# Nanobody substitutions against a YlxR domain-containing protein

The target was a YlxR domain-containing protein from the Terrabacteria group, possibly one domain of a longer chain.

Target sequence: MKAKKVPLRQCIGCMEGKPKKELIRIVRTPDGEIKIDRTGKAAGRGAYLCDCMECLNKAQKKKALNRAFQQDIGDEIYGKLYEELKNNG

Its binding site combined helices, strands and loops, with hydrophobic side chains scattered among many charged ones. The binder was a 119-residue nanobody that made contact through all three complementarity-determining loops (CDRs).

Starting binder: EVQLVESGGGLVQPGRSLTLSCAASGFAVEHYRMGWYRQAPGKQRELVAAILDTAIKYADSVKGRFTISRDNAKNSIYLQMNSLRPEDTALYYCARRRRALEGYERFYWGQGTQVTVSS

The predicted pose of the binder on its target:
């Protein structure tokens, strides 16, 4: 059996590198909507995050999505993401 | 190291109550998807109740009888089981659940605590 290296992505909250499949993706779609992408294949610019509230809190405090999407991201968008995270379970 | 330790199981008569406890270490329960699962002999492990922040979900078979709660100061979750029935007999597990891309799920399980409901 041949071991294959798994692609790593950095969680924008805790900044740890983790296998891509172990993270959720936050996407800005071509239409400008920012949401959680559960498929990993939605069109648009993406950022990766651990599935926990601690990491979303950290990302919000350091404005990680502002940098990832090169735009101002208001607290209302983070609040929407919190609700999506909670209700997606 | 992530650890989950369940307690509170036992043998009880139908109609009685039991409280299960799960003490967690290595992480703060308030920030993660936590839940109670159960497995009867010969059956698949199934969700009983889950909690993330203020969002709570119950299996249909336990709604109105079971209550999940969290105590952040004790870093623990609980399952209050009222009006117990023989079909609630199972090994009960505390779990931390992480959901990710493409249906990926990762569980950290405790060792389980046995609940037996019989006359």
């Amino acid at each position: 059996m041949k071991a294959k290296k798994v692609p790593l992505r950095q969680c924008i909250g805790c900044m740890e590198g983790k296998p891509k499949k172990e993270l959720i993706r936050i996407v800005r779609t071509p239409d400008g909507e920012i949401k959680i992408d559960r498929t990993g294949k939605a069109a648009g610019r993406g950022a990766y995050l651990c599935d926990c509230m601690e990491c979303l809190n950290k990302a919000q405090k350091k404005k990680a999505l502002n940098r990832a999407f090169q735009q101002d991201i208001g607290d209302e968008i983070y609040g929407k993401l919190y609700e999506e995270l909670k209700n997606n379970g | 190291e992530v650890q989950l330790v369940e307690s509170g199981g036992g043998l009880v008569q139908p109609g009685r109550s039991l409280t299960l406890s799960c003490a967690a270490s290595g992480f703060a329960v308030e920030h993660y998807r936590m839940g109670w699962y159960r497995q009867a002999p010969g059956k698949q492990r199934e969700l009983v109740a889950a909690i993330l922040d203020t969002a709570i979900k119950y299996a249909d078979s336990v709604k109105g009888r079971f209550t999940i709660s969290r105590d952040n100061a004790k870093n623990s979750i609980y399952l209050q089981m009222n009006s117990l029935r023989p079909e609630d007999t199972a090994l009960y597990y505390c779990a931390r659940r992480r959901r990710a891309l493409e249906g990926y799920e990762r569980f950290y399980w405790g060792q389980g605590t046995q609940v037996t409901v019989s006359s």

All structures and substitution effects were computed predictions, not measurements. Residues were numbered sequentially along each chain, without an antibody numbering scheme. Each candidate made one substitution in the baseline, the best binder up to that point, and was compared with it.

## 1. Histidine 31 to leucine

For histidine 31 to leucine in CDR1, the predicted effect on binding was highly favorable. Histidine had made a backbone hydrogen bond with target Met53 and rested against Glu54. Leucine kept both contacts and also packed against Met53, while binder Tyr32 gained contact with target Glu54. Pairing leucine with a hydrophobic methionine probably helped. This candidate became the baseline.

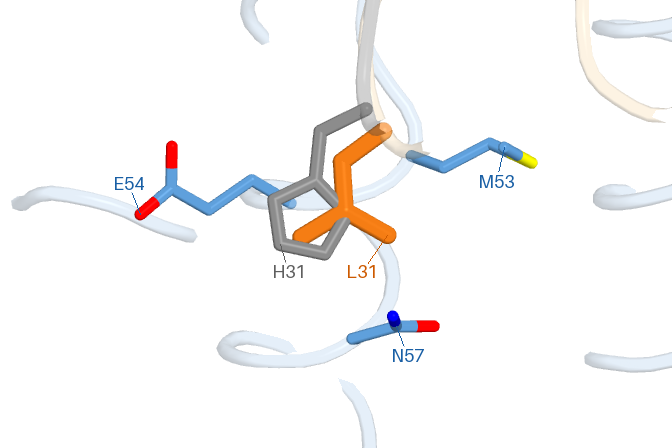
Histidine 31 to leucine, with the old side chain gray, the new one orange, and target Met53, Glu54 and Asn57 blue. The close-ups each come from a single predicted structure, whose polar contacts are dashed; the text follows the consensus of the predictions, so the two can differ.

## 2. Leucine 101 to glycine

Computationally, the binder carrying leucine 101 to glycine bound far less well than the baseline. This CDR3 leucine had nestled among target Lys20, Ile24, Arg38, Gly40 and Tyr48, with a backbone hydrogen bond to Leu23. The variant could not be placed reliably, plausibly because glycine had no side chain to fill that pocket.

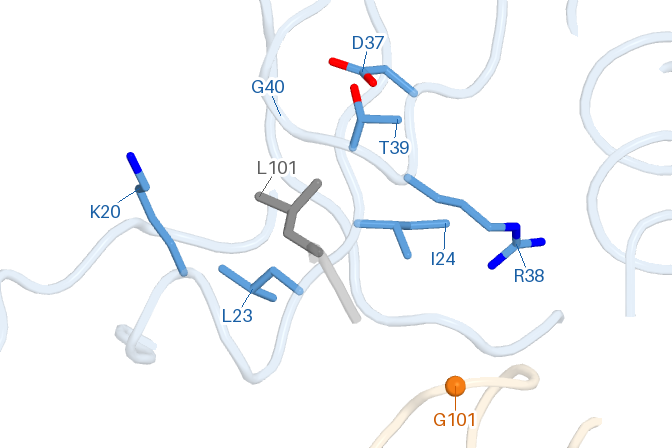
Leucine 101 to glycine, overlaid on the earlier pose, with target Lys20, Leu23, Ile24, Arg38 and Gly40.

## 3. Aspartate 53 to glutamine

Applied to the baseline, aspartate 53 to glutamine in CDR2 was predicted to disfavor binding strongly. Aspartate had touched target Met53 and formed a salt bridge with Lys86, whereas neutral glutamine only lay against Lys86. Target Asp51 also switched salt-bridge partners from binder Arg33 to Arg97, so the penalty may have reflected a wider rearrangement.

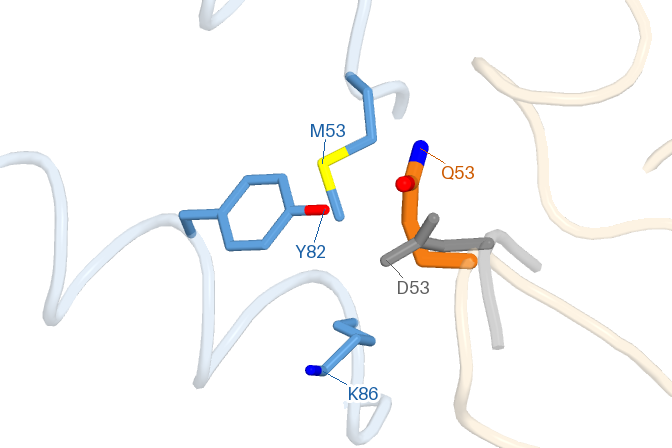
Aspartate 53 to glutamine, beside target Met53, Tyr82 and Lys86.

## 4. Leucine 31 to isoleucine

Carrying leucine 31 to isoleucine, the binder formed a much weaker modelled interaction than the baseline. Isoleucine kept the backbone bond to target Met53 but no longer packed against it, and binder Tyr32 lost its hold on target Glu54. Branching nearer the backbone probably fitted poorly here, and a new salt bridge from binder Arg98 to target Glu22 did not compensate.

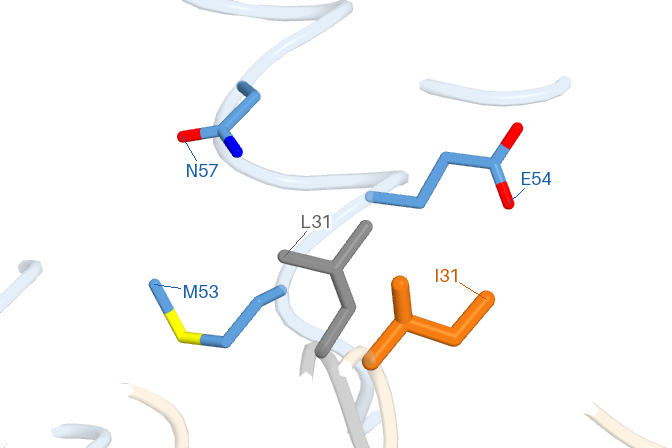
Leucine 31 to isoleucine, beside target Met53, Glu54 and Asn57.

## 5. Arginine 99 to phenylalanine

In models of the complex, the arginine 99 to phenylalanine variant bound far less favorably than the baseline. The CDR3 arginine had made a salt bridge with target Asp51 and a hydrogen bond to the Asn88 backbone, despite lying near the positive Arg38. No dependable pose emerged with phenylalanine, perhaps because its ring could supply neither polar interaction.

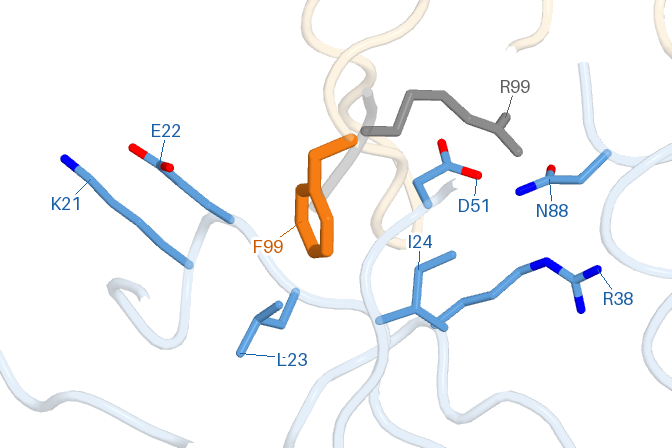
Arginine 99 to phenylalanine, with target residues including Arg38, Asp51 and Asn88.

## 6. Aspartate 53 to glycine

Aspartate 53 to glycine registered as a large predicted regression from the baseline. It removed the side chain that had touched target Met53 and paired with Lys86, and the binder's position became uncertain. Lost contacts or a looser CDR2 may have mattered in this background, but the cause was unresolved.

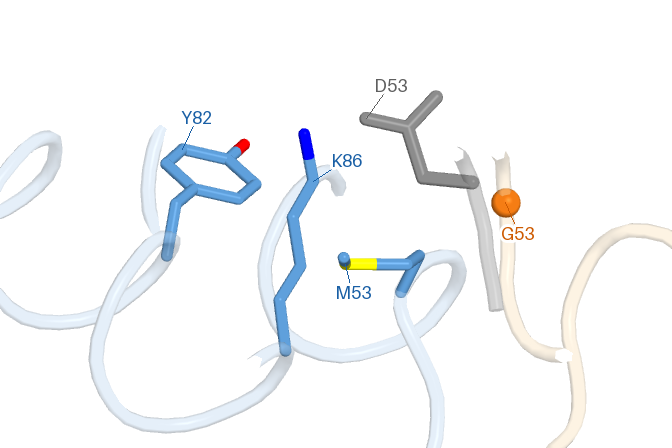
Aspartate 53 to glycine, near target Met53, Tyr82 and Lys86.

## 7. Leucine 52 to glutamine

For leucine 52 to glutamine in CDR2, the computed verdict was strongly unfavorable. Leucine had lain against target Met53 and Lys86, and the variant yielded no trustworthy arrangement. A polar amide was presumably a poor partner for methionine and the hydrocarbon stretch of lysine.

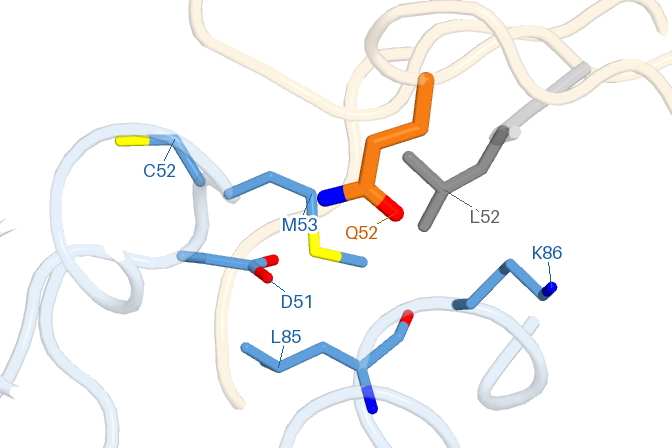
Leucine 52 to glutamine, with target residues including Met53, Leu85 and Lys86.

## 8. Aspartate 53 to serine

By computation, the binder with aspartate 53 to serine bound much more poorly than the baseline. Serine offered a hydroxyl but no charge to pair with target Lys86, and its contacts could not be assigned reliably. Being small and polar was apparently insufficient on this baseline.

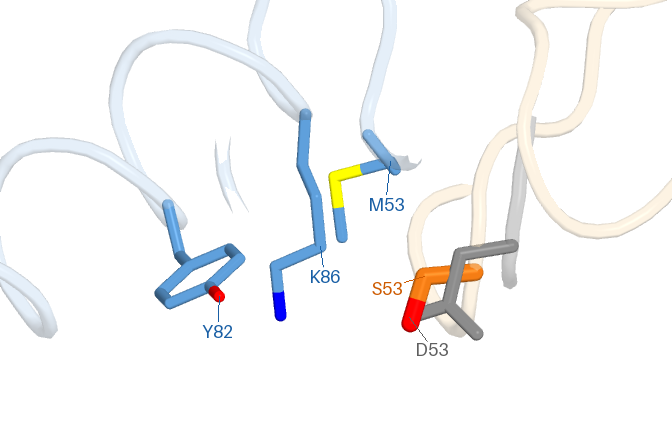
Aspartate 53 to serine, near target Met53, Tyr82 and Lys86.

## 9. Alanine 100 to tyrosine

Introduced into the baseline, alanine 100 to tyrosine in CDR3 heavily disfavored predicted binding. Alanine had sat against target Lys21, Glu22 and Leu23. Tyrosine reached Ile24 and hydrogen-bonded to Glu84, but the binder shifted, and CDR1 lost contacts with target Met53 and Glu54. The ring was probably too bulky for the original fit.

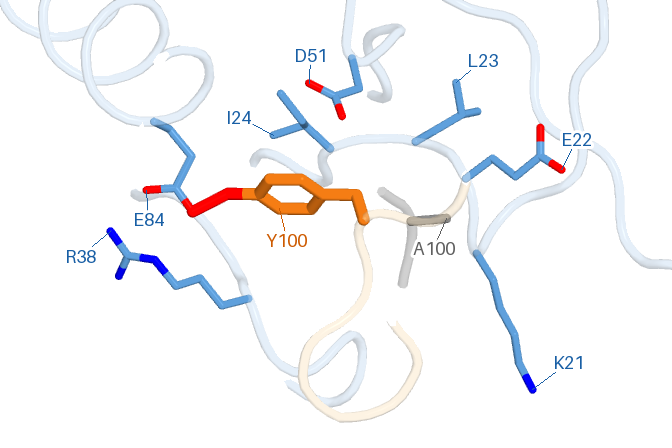
Alanine 100 to tyrosine, with target residues including Lys21, Glu22, Leu23, Ile24 and Glu84.

## 10. Tyrosine 104 to tryptophan

With tyrosine 104 to tryptophan in CDR3, the predicted interaction was far weaker than the baseline's. Tyrosine had leaned on target Lys21, while the tryptophan variant had no well-defined placement. The larger ring may not have fitted, although that contact alone hardly explained so large a loss.

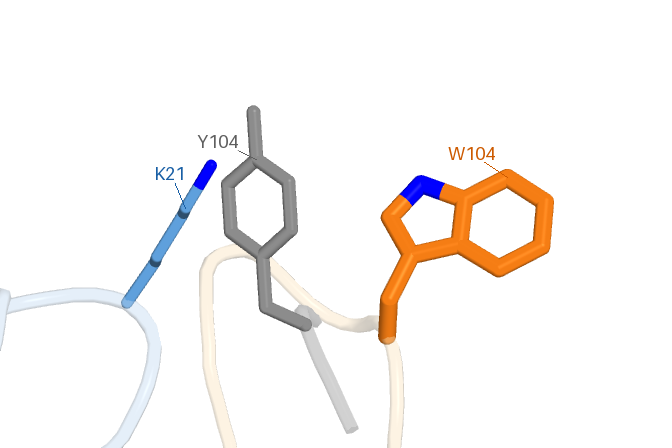
Tyrosine 104 to tryptophan, overlaid on the earlier pose, beside target Lys21.

## 11. Alanine 100 to glycine

In the modelled complex, the alanine 100 to glycine variant bound more favorably than the baseline. Glycine only grazed target Lys21, Glu22 and Leu23, where alanine had packed, but binder Tyr104 gained a hydrogen bond to target Glu22. Removing the methyl group may have let CDR3 settle more comfortably. Gly100 joined Leu31 in the baseline.

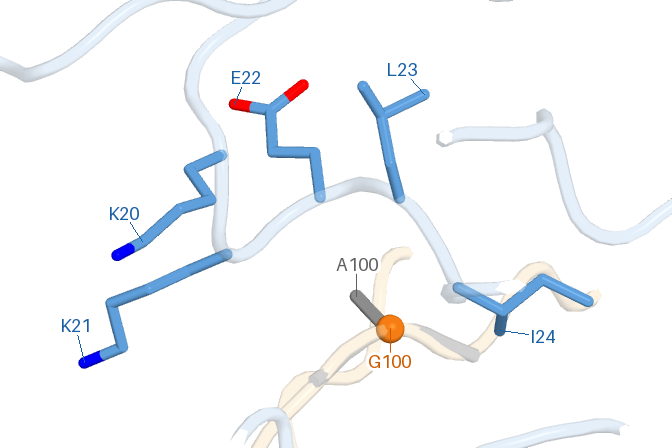
Alanine 100 to glycine, alongside target Lys20 through Ile24.

## 12. Leucine 31 to lysine

Leucine 31 to lysine was a predicted step down from the baseline. Lysine preserved the backbone bond to target Met53 and the contact with Glu54, but formed no salt bridge with that glutamate. Both it and binder Asp53 lacked the earlier packing against target Met53, again suggesting that covering the methionine mattered.

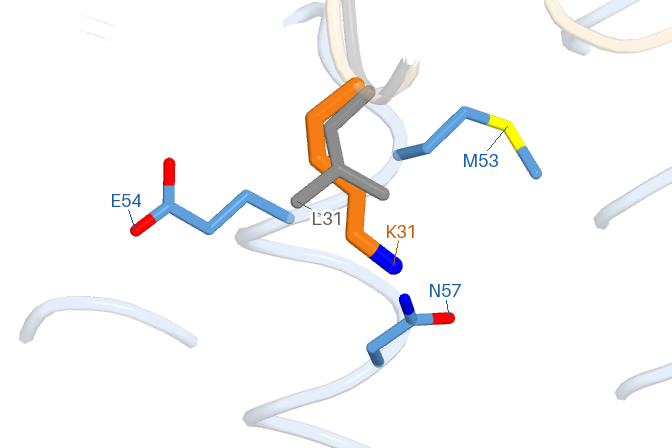
Leucine 31 to lysine, beside target Met53, Glu54 and Asn57.

## 13. Arginine 98 to glutamate

For arginine 98 to glutamate in CDR3, the predicted binding verdict was favorable. Arginine had touched target Asp51 but sat near the positive Lys18. Glutamate made little contact, so relief of charge repulsion was a likely explanation. Binder Arg99 also gained a backbone hydrogen bond to target Arg38, and binder Leu101 regained contact with target Tyr48. Glu98 was carried forward.

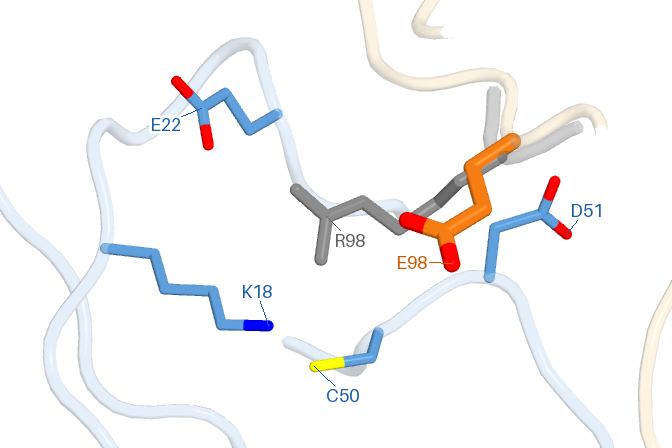
Arginine 98 to glutamate, with target Lys18, Glu22, Cys50 and Asp51.

## 14. Leucine 101 to aspartate

Computationally, the binder bearing leucine 101 to aspartate bound less well than the baseline. Aspartate kept the backbone bonds to target Lys21 and Leu23, adding a salt bridge with Lys20 and a hydrogen bond to Gly40. However, it gave up packing against Ile24, Arg38 and Tyr48, which was apparently worth more than the new polar contacts.

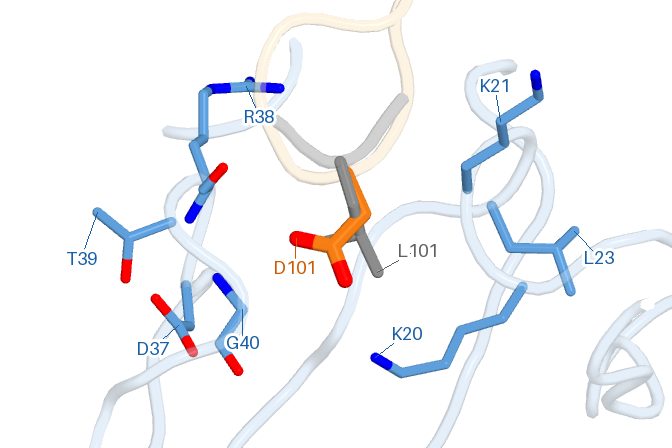
Leucine 101 to aspartate, with target residues including Lys20, Lys21, Leu23, Arg38 and Gly40.

## 15. Alanine 55 to tryptophan

Applied to the baseline, alanine 55 to tryptophan in CDR2 was roughly neutral for predicted binding. Contact moved from target Lys86 to Gly89, at the end of the chain. There seemed to be room for the ring but little to gain from it, and alanine was retained.

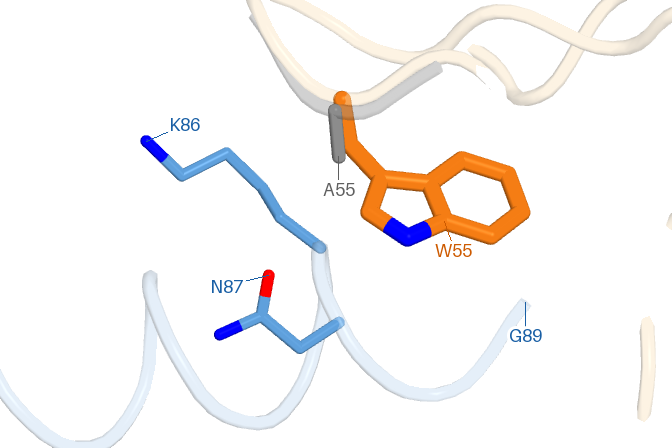
Alanine 55 to tryptophan, near target Lys86, Asn87 and Gly89.

## 16. Glycine 100 to phenylalanine

Carrying glycine 100 to phenylalanine, the binder formed a weaker computed interaction than the baseline. The ring pressed against target Lys21, Glu22, Leu23 and Asp51, making more contact than glycine had. Yet neighboring binder Leu101 lost its backbone bond to target Lys21 and its contact with Gly40. As with tyrosine, bulk here appeared to disturb more valuable interactions.

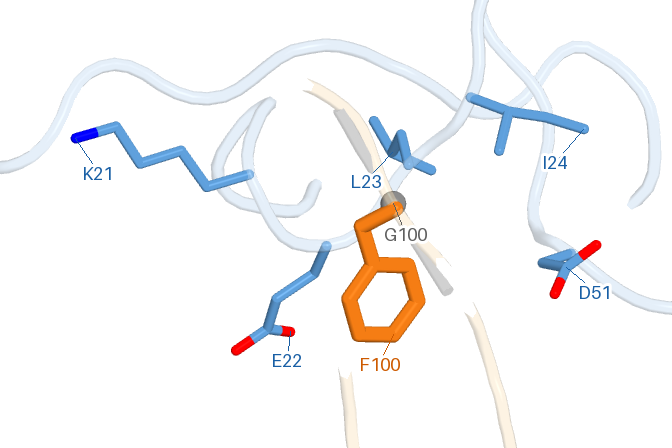
Glycine 100 to phenylalanine, with target Lys21 through Ile24 and Asp51.

## 17. Leucine 31 to isoleucine

Modelled now alongside Gly100 and Glu98, the leucine 31 to isoleucine variant bound far less favorably than the baseline. Packing against target Met53 disappeared again, as did the contacts from binder Tyr32 to target Glu54. Binder Tyr104 also lost its hydrogen bond to target Glu22. The repeat suggested that position 31 depended on shape as well as hydrophobicity.

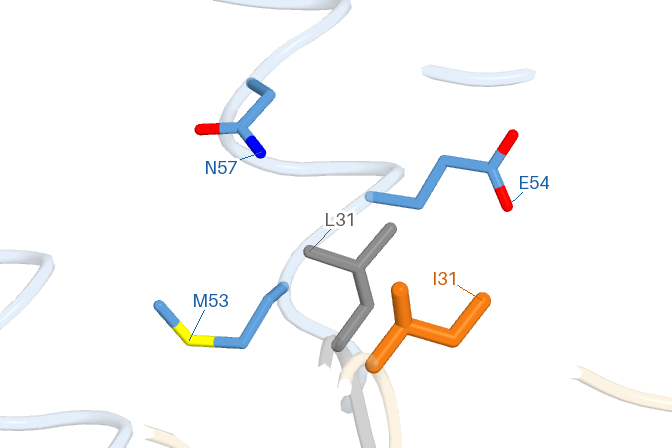
Leucine 31 to isoleucine, near target Met53, Glu54 and Asn57.

## 18. Aspartate 53 to glycine

Aspartate 53 to glycine registered essentially no predicted change from this baseline. Aspartate had touched target Met53, hydrogen-bonded to Tyr82 and paired with Lys86, whereas glycine merely brushed Met53 and Lys86. The contacts did not explain why a formerly costly substitution was now tolerated, though Gly100 and Glu98 may have made the binder less reliant on this position. Aspartate was kept.

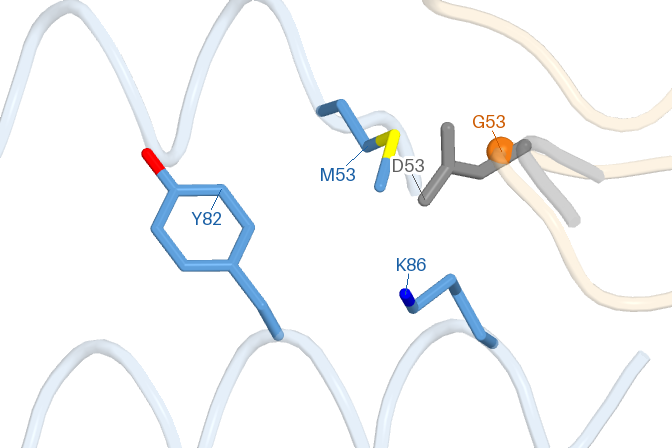
Aspartate 53 to glycine, beside target Met53, Tyr82 and Lys86.

## 19. Glutamate 30 to tyrosine

For glutamate 30 to tyrosine in CDR1, the computed verdict was about neutral. Both residues scarcely reached target Met53, so the position probably lay too far out for its chemistry to matter. The baseline stayed unchanged.

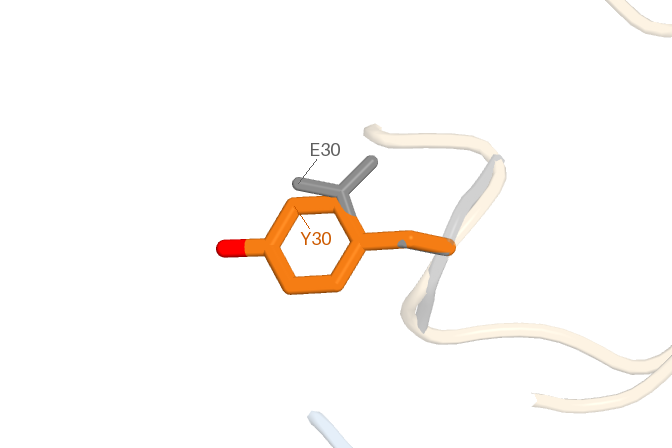
Glutamate 30 to tyrosine, with no target residue close enough to be drawn.

## The best design and what the target favored

The best predicted binder was candidate 13, which ranked far above the start. It combined histidine 31 to leucine, arginine 98 to glutamate and alanine 100 to glycine.

Final binder: EVQLVESGGGLVQPGRSLTLSCAASGFAVELYRMGWYRQAPGKQRELVAAILDTAIKYADSVKGRFTISRDNAKNSIYLQMNSLRPEDTALYYCARRERGLEGYERFYWGQGTQVTVSS

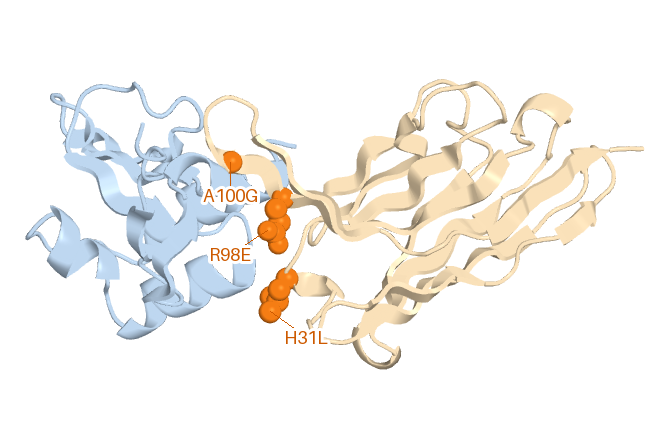
The whole final complex, with the target pale blue, the binder pale orange, and side chains that differ from the start as orange spheres.

The predictions favored hydrophobic anchors in two regions. Binder Leu31 and Leu52 covered target Met53, while binder Leu101 filled the pocket around target Ile24, Arg38 and Tyr48. Polar contacts surrounded them: binder Tyr32 and Tyr104 hydrogen-bonded to target Glu54 and Glu22 respectively, and binder Arg33 and Arg99 engaged target Asp51 and the backbone near the end of the chain.

Within CDR3, the predictions preferred glycine at position 100 and glutamate over arginine at position 98, near target Lys18. Binder Asp53, facing target Lys86, was the safest choice at its position, although its importance depended on the rest of the sequence. Binder positions 30 and 55 accepted the aromatic residues tried without benefit.

The changes to avoid, by these predictions, were bulky rings at position 100, glycine or aspartate at 101, glutamine at 52, phenylalanine at 99, and even the seemingly conservative isoleucine at 31 and tryptophan at 104.